# Designing a minibinder for a Eubacteriales exonuclease domain

A site that mixes greasy and charged side chains poses a chemical problem: a binder must cover the nonpolar surface without stranding polar groups away from water. Here the site lay on an exonuclease domain-containing protein from Eubacteriales, where isoleucine, valine, proline and tyrosine sit among acidic and basic residues. All structures and binding outcomes described here were computed, not measured.

Target sequence: MASPNYNKLLFYDTETVGIKPPYIISLGYILCENNKIVKRDIIKCNPKYHISEGASKVNGFTDEMVKDWPTFEEEWPKIAPYFENAILVRHNLPYDIGSIKAEFKRYNLPDLHGYYVDTLPIARKYIPKPEVPNHKLGTLCEYFGIDLVNAHTADADIYATMKLFNKLVRITNGQMDVKEF

Starting binder, 74 residues: QNKNLSPEERAEEEEYTRNRVDYVRDFAERLIRAFGDKARSRRGLEEILRQFEDLEDPASQAIAAALREIIAAL

Here is the predicted structure of the unmutated complex.
């Protein structure tokens, strides 16, 4: 399979009502075109579903906070063009693709197809234990000396993943195991 | 495991399962840290466990097993 080029990358993260179902409360993203950040934003949605106590404690969202927010169906068209022809990137991505697909199924949206890179298995392969004690994002940022001074609180993990991706591209000589979804 | 899977499909299924379990472990760790209280943490984790423990697919069973380990370690 010919590798897609890395000219359009979308780094993203979601906060959800829980693990099952994984309906989206927020979707944060950093869009990079030709190695420059061109868009950096967070959409927030009323999930129209109860936010579990565990999820609420972890992510800080409550049913009352979100009750008057627009739905994912209303917000998605505003950001859909940024996902088009992009390689989606996350550290441990299969869950977050599941969240997006769950919303697509719930709202009967056209199925999303494209490409993705998951930085977690790449990091496991190229930086094996005991070189690092684990492959959590924070540990890998520490290993690579990644400076997060320009991270915002709300999207710090997305910014960290972007920096990690750039380090991994160099180590792998561009072999980032791009997959289709 | 689905016996109709090719070797490549089986490897993908196993990687998917591992990644799902890793996600749930990370969420559990954040939950425990956020509550700071064993009793509340146990209740939160048990709520999640109930969503998986009666599902028969391999990923759900692996998630349930991981949650049981974490709960036992509280």
């Amino acid at each position: 399979m010919a590798s897609p080029n890395y000219n359009k990358l979308l780094f993203y993260d979601t906060e959800t009502v829980g693990i099952k179902p994984p309906y989206i409360i927020s979707l944060g993203y950093i869009l990079c075109e030709n190695n420059k950040i061109v868009k950096r934003d967070i959409i927030k949605c009323n999930p129209k579903y109860h936010i579990s106590e565990g999820a609420s404690k972890v992510n800080g969202f409550t049913d009352e906070m979100v009750k008057d927010w627009p739905t994912f169906e209303e917000e998605w068209p505003k950001i859909a063009p940024y996902f088009e022809n992009a390689i989606l990137v996350r550290h441990n991505l299969p869950y977050d693709i599941g969240s997006i697909k769950a919303e697509f199924k719930r709202y009967n949206l056209p199925d999303l197809h494209g490409y993705y890179v998951d930085t977690l298995p790449i990091a496991r392969k190229y930086i094996p234990k005991p070189e690092v004690p684990n492959h959590k994002l924070g540990t890998l940022c520490e290993y690579f000396g990644i400076d997060l001074v320009n991270a915002h609180t709300a999207d710090a993990d997305i910014y960290a993943t972007m920096k990690l991706f750039n380090k991994l591209v160099r180590i792998t000589n561009g072999q980032m195991d791009v997959k289709e979804f | 495991q689905n016996k109709n899977l090719s070797p490549e499909e089986r490897a993908e299924e196993e990687e998917y399962t591992r990644n799902r379990v890793d996600y749930v472990r990370d969420f559990a760790e954040r939950l425990i840290r956020a509550f700071g209280d064993k009793a509340r943490s146990r209740r939160g984790l048990e709520e999640i466990l109930r969503q998986f423990e009666d599902l028969e697919d391999p990923a759900s069973q692996a998630i349930a097993a991981a949650l049981r380990e974490i709960i036992a370690a509280l």

Each variant was made from the best design so far, called the working design, and compared with it.

## 1. Arg30Leu and Gln51Trp

Arg30, in the binder's first helix, rested on target Val58. Gln51, in its second, lay against target Lys20 and hydrogen-bonded to that residue's backbone.

The variant was a far poorer predicted binder, with no reliable placement on the target. Leucine removed a charge and tryptophan put a bulky ring in place of an amide; either could have been responsible.

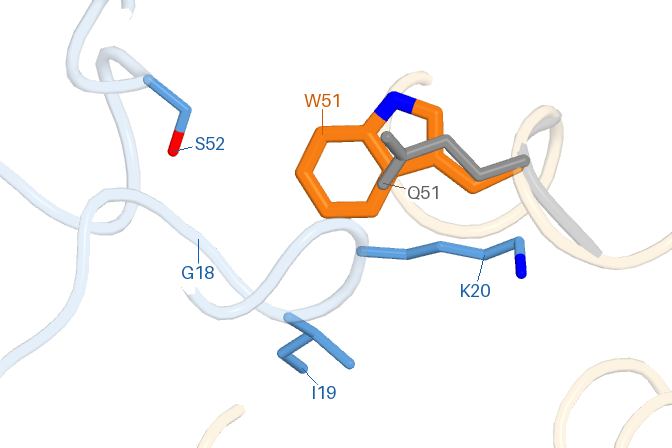
Gln51Trp overlaid on the earlier pose near target Ile19 and Lys20, with the old side chain gray, the new one orange and target residues blue. In every panel, a dashed line is a polar contact in that particular model; the text goes by what most predictions agree on, which may be fewer bonds.

## 2. Tyr16Arg and Asn19Ser

Both first-helix residues touched target Pro94. Asn19 also hydrogen-bonded to target Arg124 and, through its backbone, to target Asn92.

Together the replacements gave a better predicted binder, which became the working design. Arg16 lay against target Tyr95 and formed a salt bridge with target Asp96. Ser19 only grazed the surface, while binder Tyr23 shifted from target Tyr95 to Ile19 and Pro94. The smaller serine may have let the helix settle differently, though this variant could not separate the two replacements.

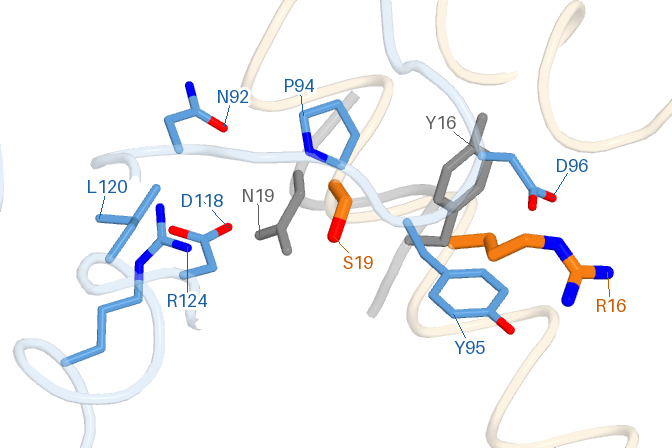
Tyr16Arg and Asn19Ser near target Asn92, Pro94, Tyr95, Asp96 and Arg124.

## 3. Arg30Asn

In the working design, Arg30 touched target Val58 and formed a salt bridge with target Glu15.

Asparagine made a poorer predicted binder. It kept the valine contact but lost the bridge, suggesting that arginine's reach and positive charge mattered here.

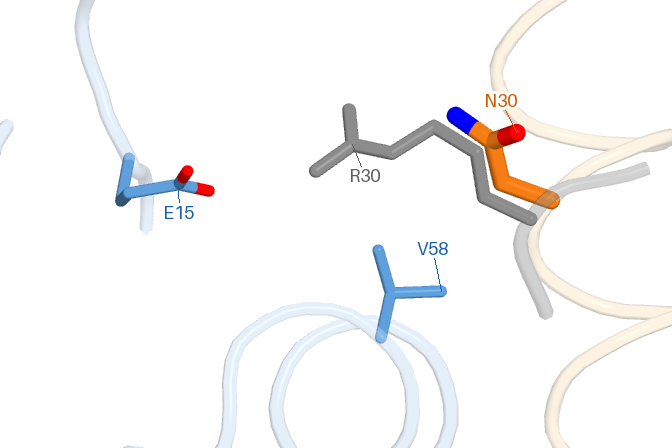
Arg30Asn beside target Glu15 and Val58.

## 4. Arg16Glu

This replacement reversed the charge of the residue that touched target Tyr95 and paired with target Asp96.

The variant was an equally good predicted binder, near enough, and Arg16 stayed. Glu16 lay on target Pro94, while binder Glu15 gained a salt bridge with target Arg124. Either the Asp96 bridge contributed little or the new contacts compensated.

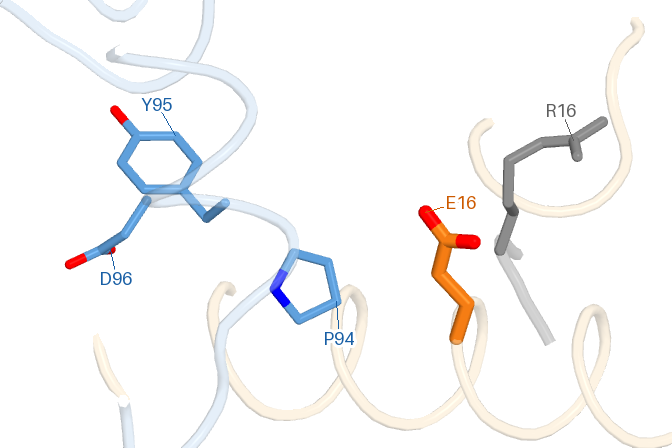
Arg16Glu near target Pro94, Tyr95 and Asp96.

## 5. Arg20Trp and Ala34Trp

In the first helix, Arg20 lay against target Asp96 and Ile97, and Ala34 against target Lys57 and Val58.

The result was a much poorer predicted binder without a dependable pose. A large ring may not fit where alanine met the target helix, but losing a positive charge beside an aspartate was another possible cause.

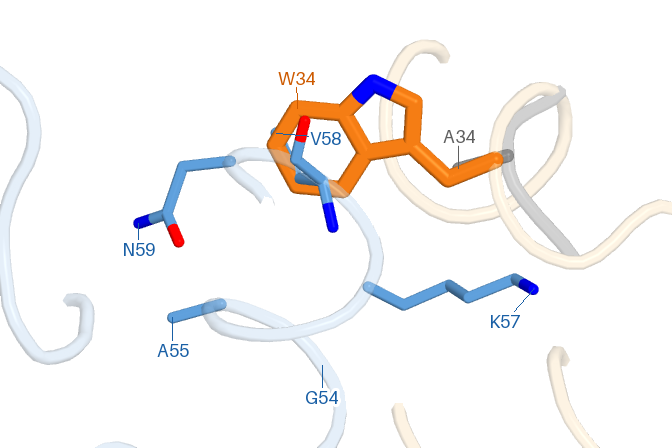
Ala34Trp overlaid on the earlier pose near target Gly54, Lys57 and Val58.

## 6. Glu47Gly

Glu47, in the second helix, had no lasting contact with the target.

Predicted binding was essentially unchanged, and the replacement was not kept. Glycine made no lasting contact either, so the interface apparently did not depend on this side chain.

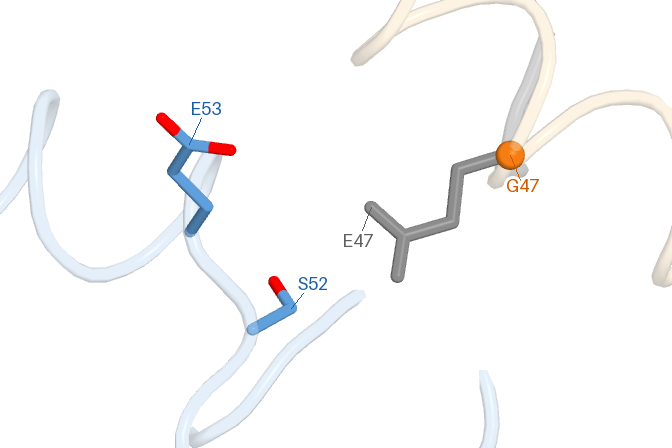
Glu47Gly with target Ser52 and Glu53.

## 7. Arg20Ile and Tyr23Leu

Arg20 touched target Asp96 and Ile97. One helical turn along, Tyr23 spanned target Ile19 and Pro94.

This pair produced a far poorer predicted binder that found no convincing position. Leucine may have been too short to span the two nonpolar residues. However, both variants lacking Arg20 fared badly, each with a second replacement, so the cause remained open.

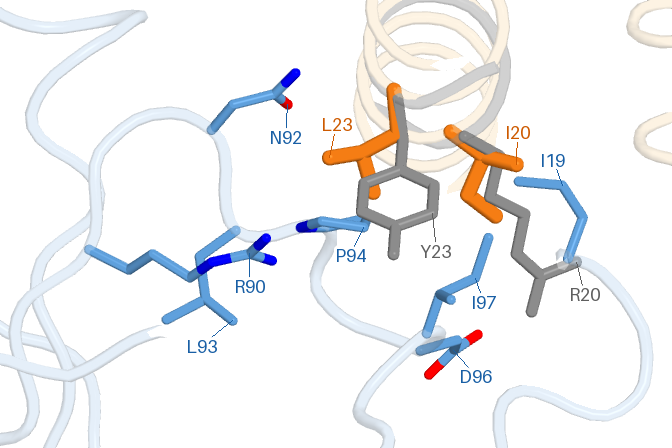
Arg20Ile and Tyr23Leu overlaid on the earlier pose near target Ile19, Pro94, Asp96 and Ile97.

## 8. Leu55Gln

Leu55, in a binder loop, only brushed target Lys20.

The variant was neither a better nor a poorer predicted binder, and leucine stayed. Glutamine brushed the same lysine, suggesting that so marginal a contact could be polar or nonpolar.

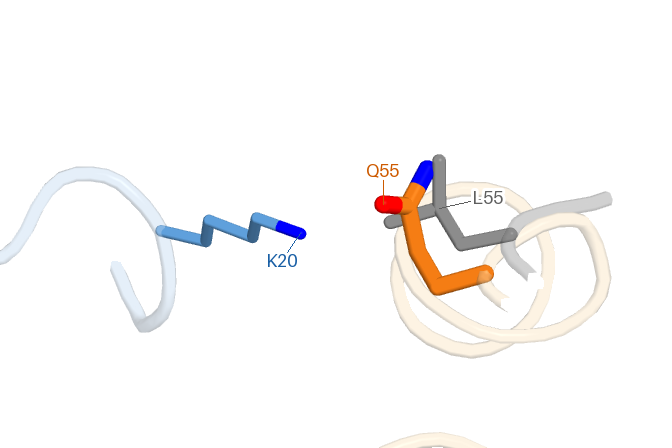
Leu55Gln beside target Lys20.

## 9. Gly44Asn

Gly44, in the second helix, made no persistent contact with the target.

With asparagine, the variant was a better predicted binder and became the working design. Asn44 nestled against target Glu53 and Gly54, hydrogen-bonding to the glutamate and to the glycine's backbone. A glycine leaves its backbone accessible, and the short amide probably helped by reaching polar groups that position 44 had left unused.

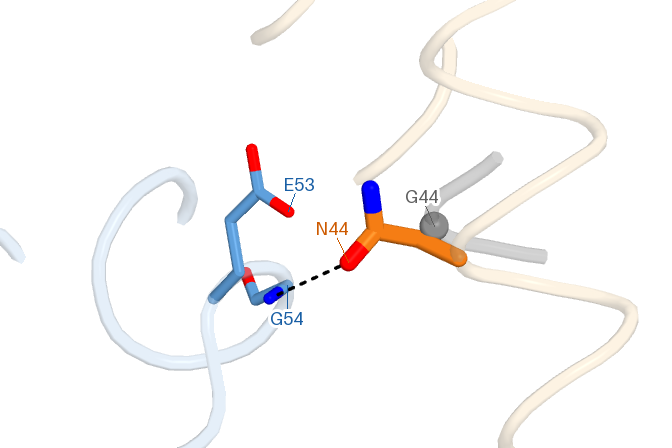
Gly44Asn beside target Glu53 and Gly54.

## 10. Arg16Tyr and Phe35Gln

Arg16 now rested on target Tyr95. Farther along the first helix, Phe35 covered target Glu53, Gly54 and Lys57.

A far poorer predicted binder resulted, with no trustworthy pose. A phenyl ring can lie over glycine and the carbon stems of charged side chains, which glutamine would probably cover less well. This variant alone could not assign the loss.

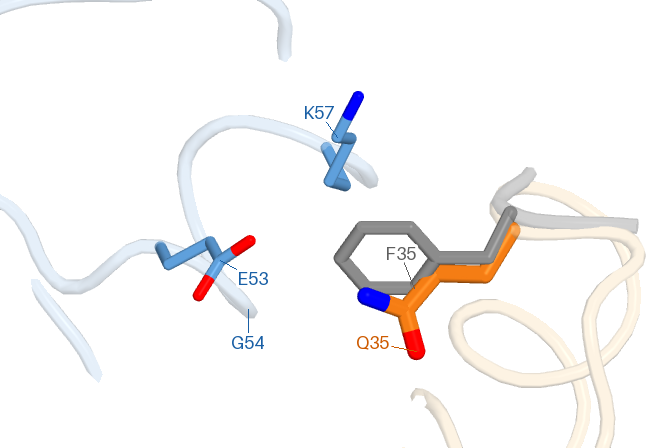
Phe35Gln near target Glu53, Gly54 and Lys57.

## 11. Arg18Glu

Arg18, in the first helix, touched target Arg124, bringing two positive charges together.

The reversal left predicted binding about the same and was not adopted. Glu18 made no steady target contact, so removing the like-charge pairing created no salt bridge in its place. Water may already have screened the repulsion.

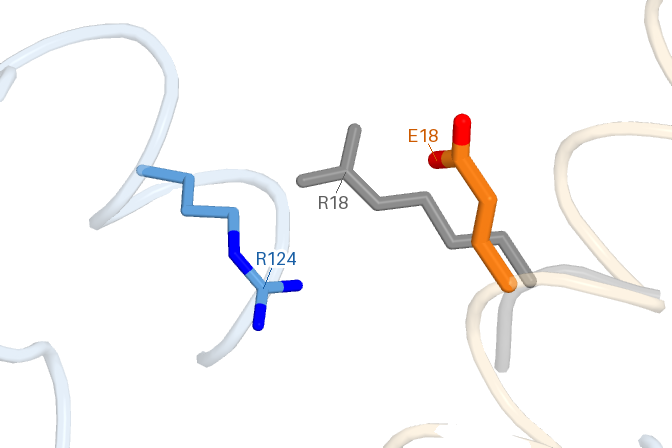
Arg18Glu with target Arg124.

## 12. Glu15Ala

The binder's Glu15, in the first helix, skimmed target Pro121 and Lys179.

Alanine gave a comparable predicted binder, and glutamate was retained. Ala15 only grazed target Tyr95, consistent with a peripheral position.

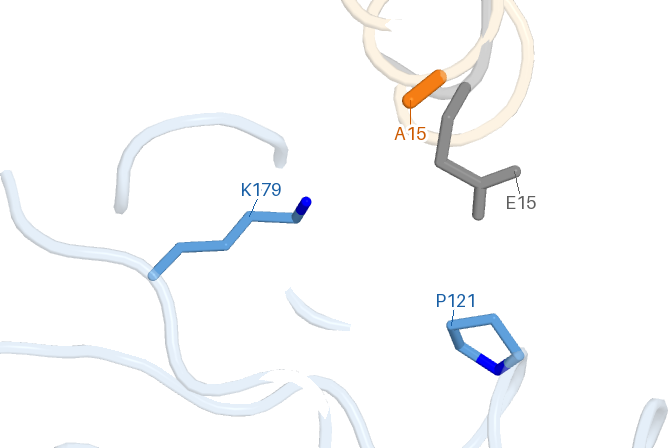
Binder Glu15Ala with target Pro121 and Lys179.

## 13. Asp22Glu and Phe35Trp

Asp22, in the first helix, formed a salt bridge with target Arg124, touched target Leu120 and hydrogen-bonded through its backbone to target Asn92. Phe35 covered target Glu53, Gly54 and Lys57.

Although both replacements were conservative, the variant was a much poorer predicted binder. Glu22 kept only the salt bridge, Trp35 lost the Gly54 contact, and binder Asn44 lost its hydrogen bond to target Glu53. Extra size at either position may have disturbed a close fit.

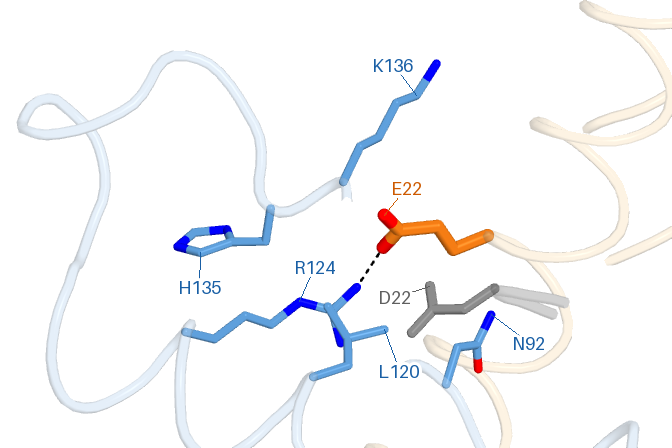
Asp22Glu near target Asn92, Leu120 and Arg124.

## 14. Leu31Ala and Phe52Tyr

Leu31, in the first helix, sat on target Gly54. Phe52, in the second, lay against target Ile19 and Lys20.

This too was a far poorer predicted binder. Ala31 merely brushed target Val58, Tyr52 lost the Ile19 contact, and binder Asn44 came away from target Glu53. Alanine may have left a gap, or tyrosine's hydroxyl may have suited the nonpolar patch badly.

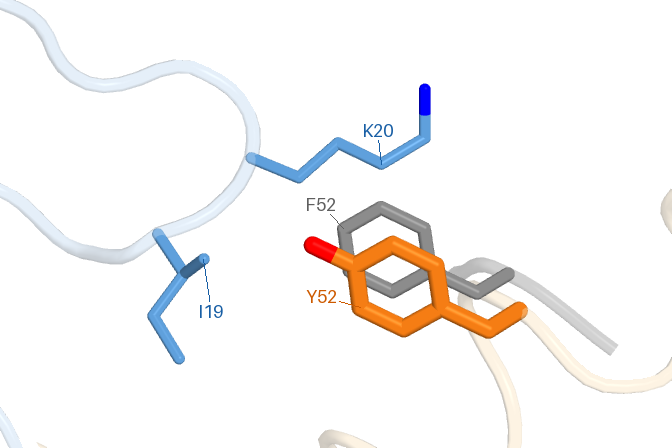
Phe52Tyr beside target Ile19 and Lys20.

## 15. Ser19Trp and Ala34His

Ser19 lightly touched the target loop from Asn92 to Tyr95, along with target Asp118. Ala34 rested on target Lys57.

The variant was a far poorer predicted binder and could not be placed with confidence. Both replacements put rings where small side chains had faced the target, so crowding at one or both was plausible.

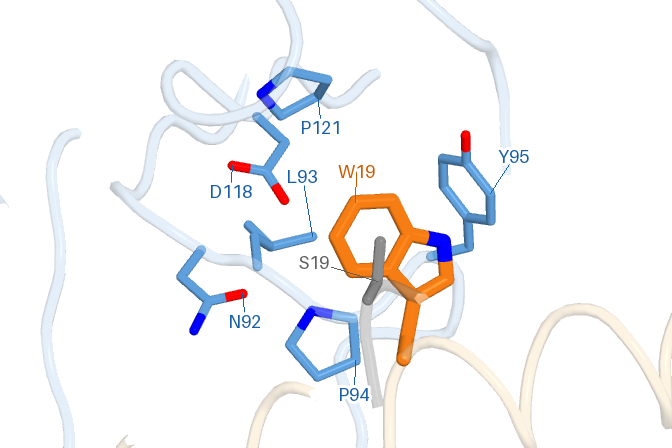
Ser19Trp near target Asn92, Leu93, Pro94, Tyr95 and Asp118.

## 16. Glu15Asp and Leu31Lys

Binder Glu15 skimmed target Pro121 and Lys179, while Leu31 covered target Gly54.

These replacements yielded a much poorer predicted binder with no settled pose. Because position 15 had tolerated alanine, Lys31 was the likelier cause, perhaps by forcing a charge into a close nonpolar contact. It was not tested alone.

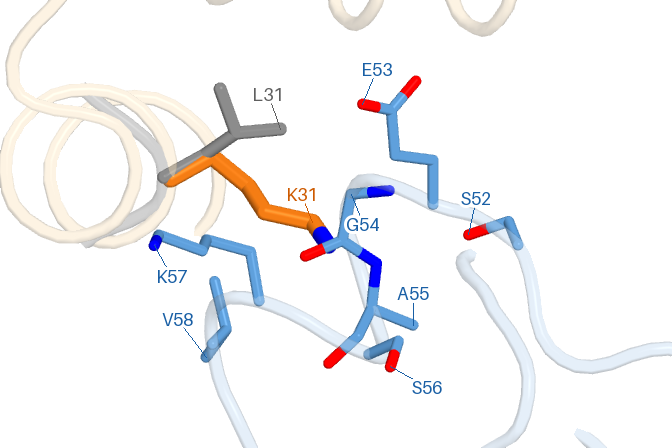
Leu31Lys overlaid on the earlier pose near target Gly54, Ala55, Lys57 and Val58.

## 17. Arg16Tyr

This replacement restored the starting residue where Arg16 touched target Tyr95.

The variant was about as good a predicted binder as the working design, which kept arginine. Tyr16 returned to target Pro94, and binder Tyr23 moved from that proline to target Tyr95. This tolerance pointed to Phe35Gln as the damaging replacement in variant 10. It also suggested that Asn19Ser mattered more in variant 2, although Asn44 had since been added.

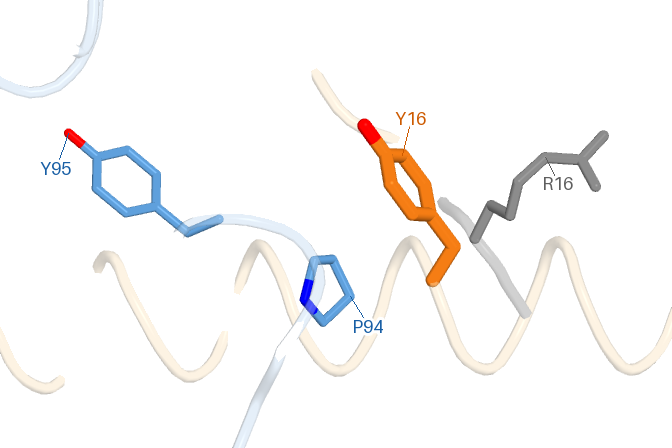
Arg16Tyr beside target Pro94 and Tyr95.

## What this target wants

The best design was variant 9, carrying Tyr16Arg, Asn19Ser and Gly44Asn. It was a far better predicted binder than the start, with a confidently modelled interface.

Final binder: QNKNLSPEERAEEEERTRSRVDYVRDFAERLIRAFGDKARSRRNLEEILRQFEDLEDPASQAIAAALREIIAAL

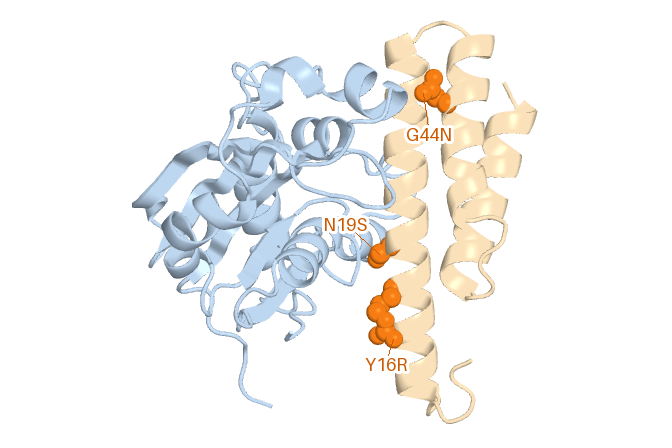
The final complex, with the target pale blue, the binder pale orange and side chains that differ from the start as orange spheres.

The predictions favored nonpolar cover over target Ile19, Pro94 and the helix from Glu53 to Val58. Binder Tyr23, Phe27, Leu31, Phe35, Ile48 and Phe52 supplied it, although Phe27 and Ile48 were never varied.

They also favored polar groups of suitable reach. The clearest evidence supported binder Asn44 against target Glu53 and Gly54, and binder Arg30 paired with target Glu15. Binder Asp22 beside target Arg124, Gln51 at the backbone of target Lys20, and Arg20 seemed worth keeping, but were changed only in pairs. Binder positions 15, 16, 18, 47 and 55 tolerated the single replacements tried.

Finally, the predictions favored small side chains at binder positions 19 and 34, and argued against rings there, shortening or charging Leu31, and exchanging Phe35 for a polar or larger residue. These warnings rested on paired replacements and were less certain than the single-residue results.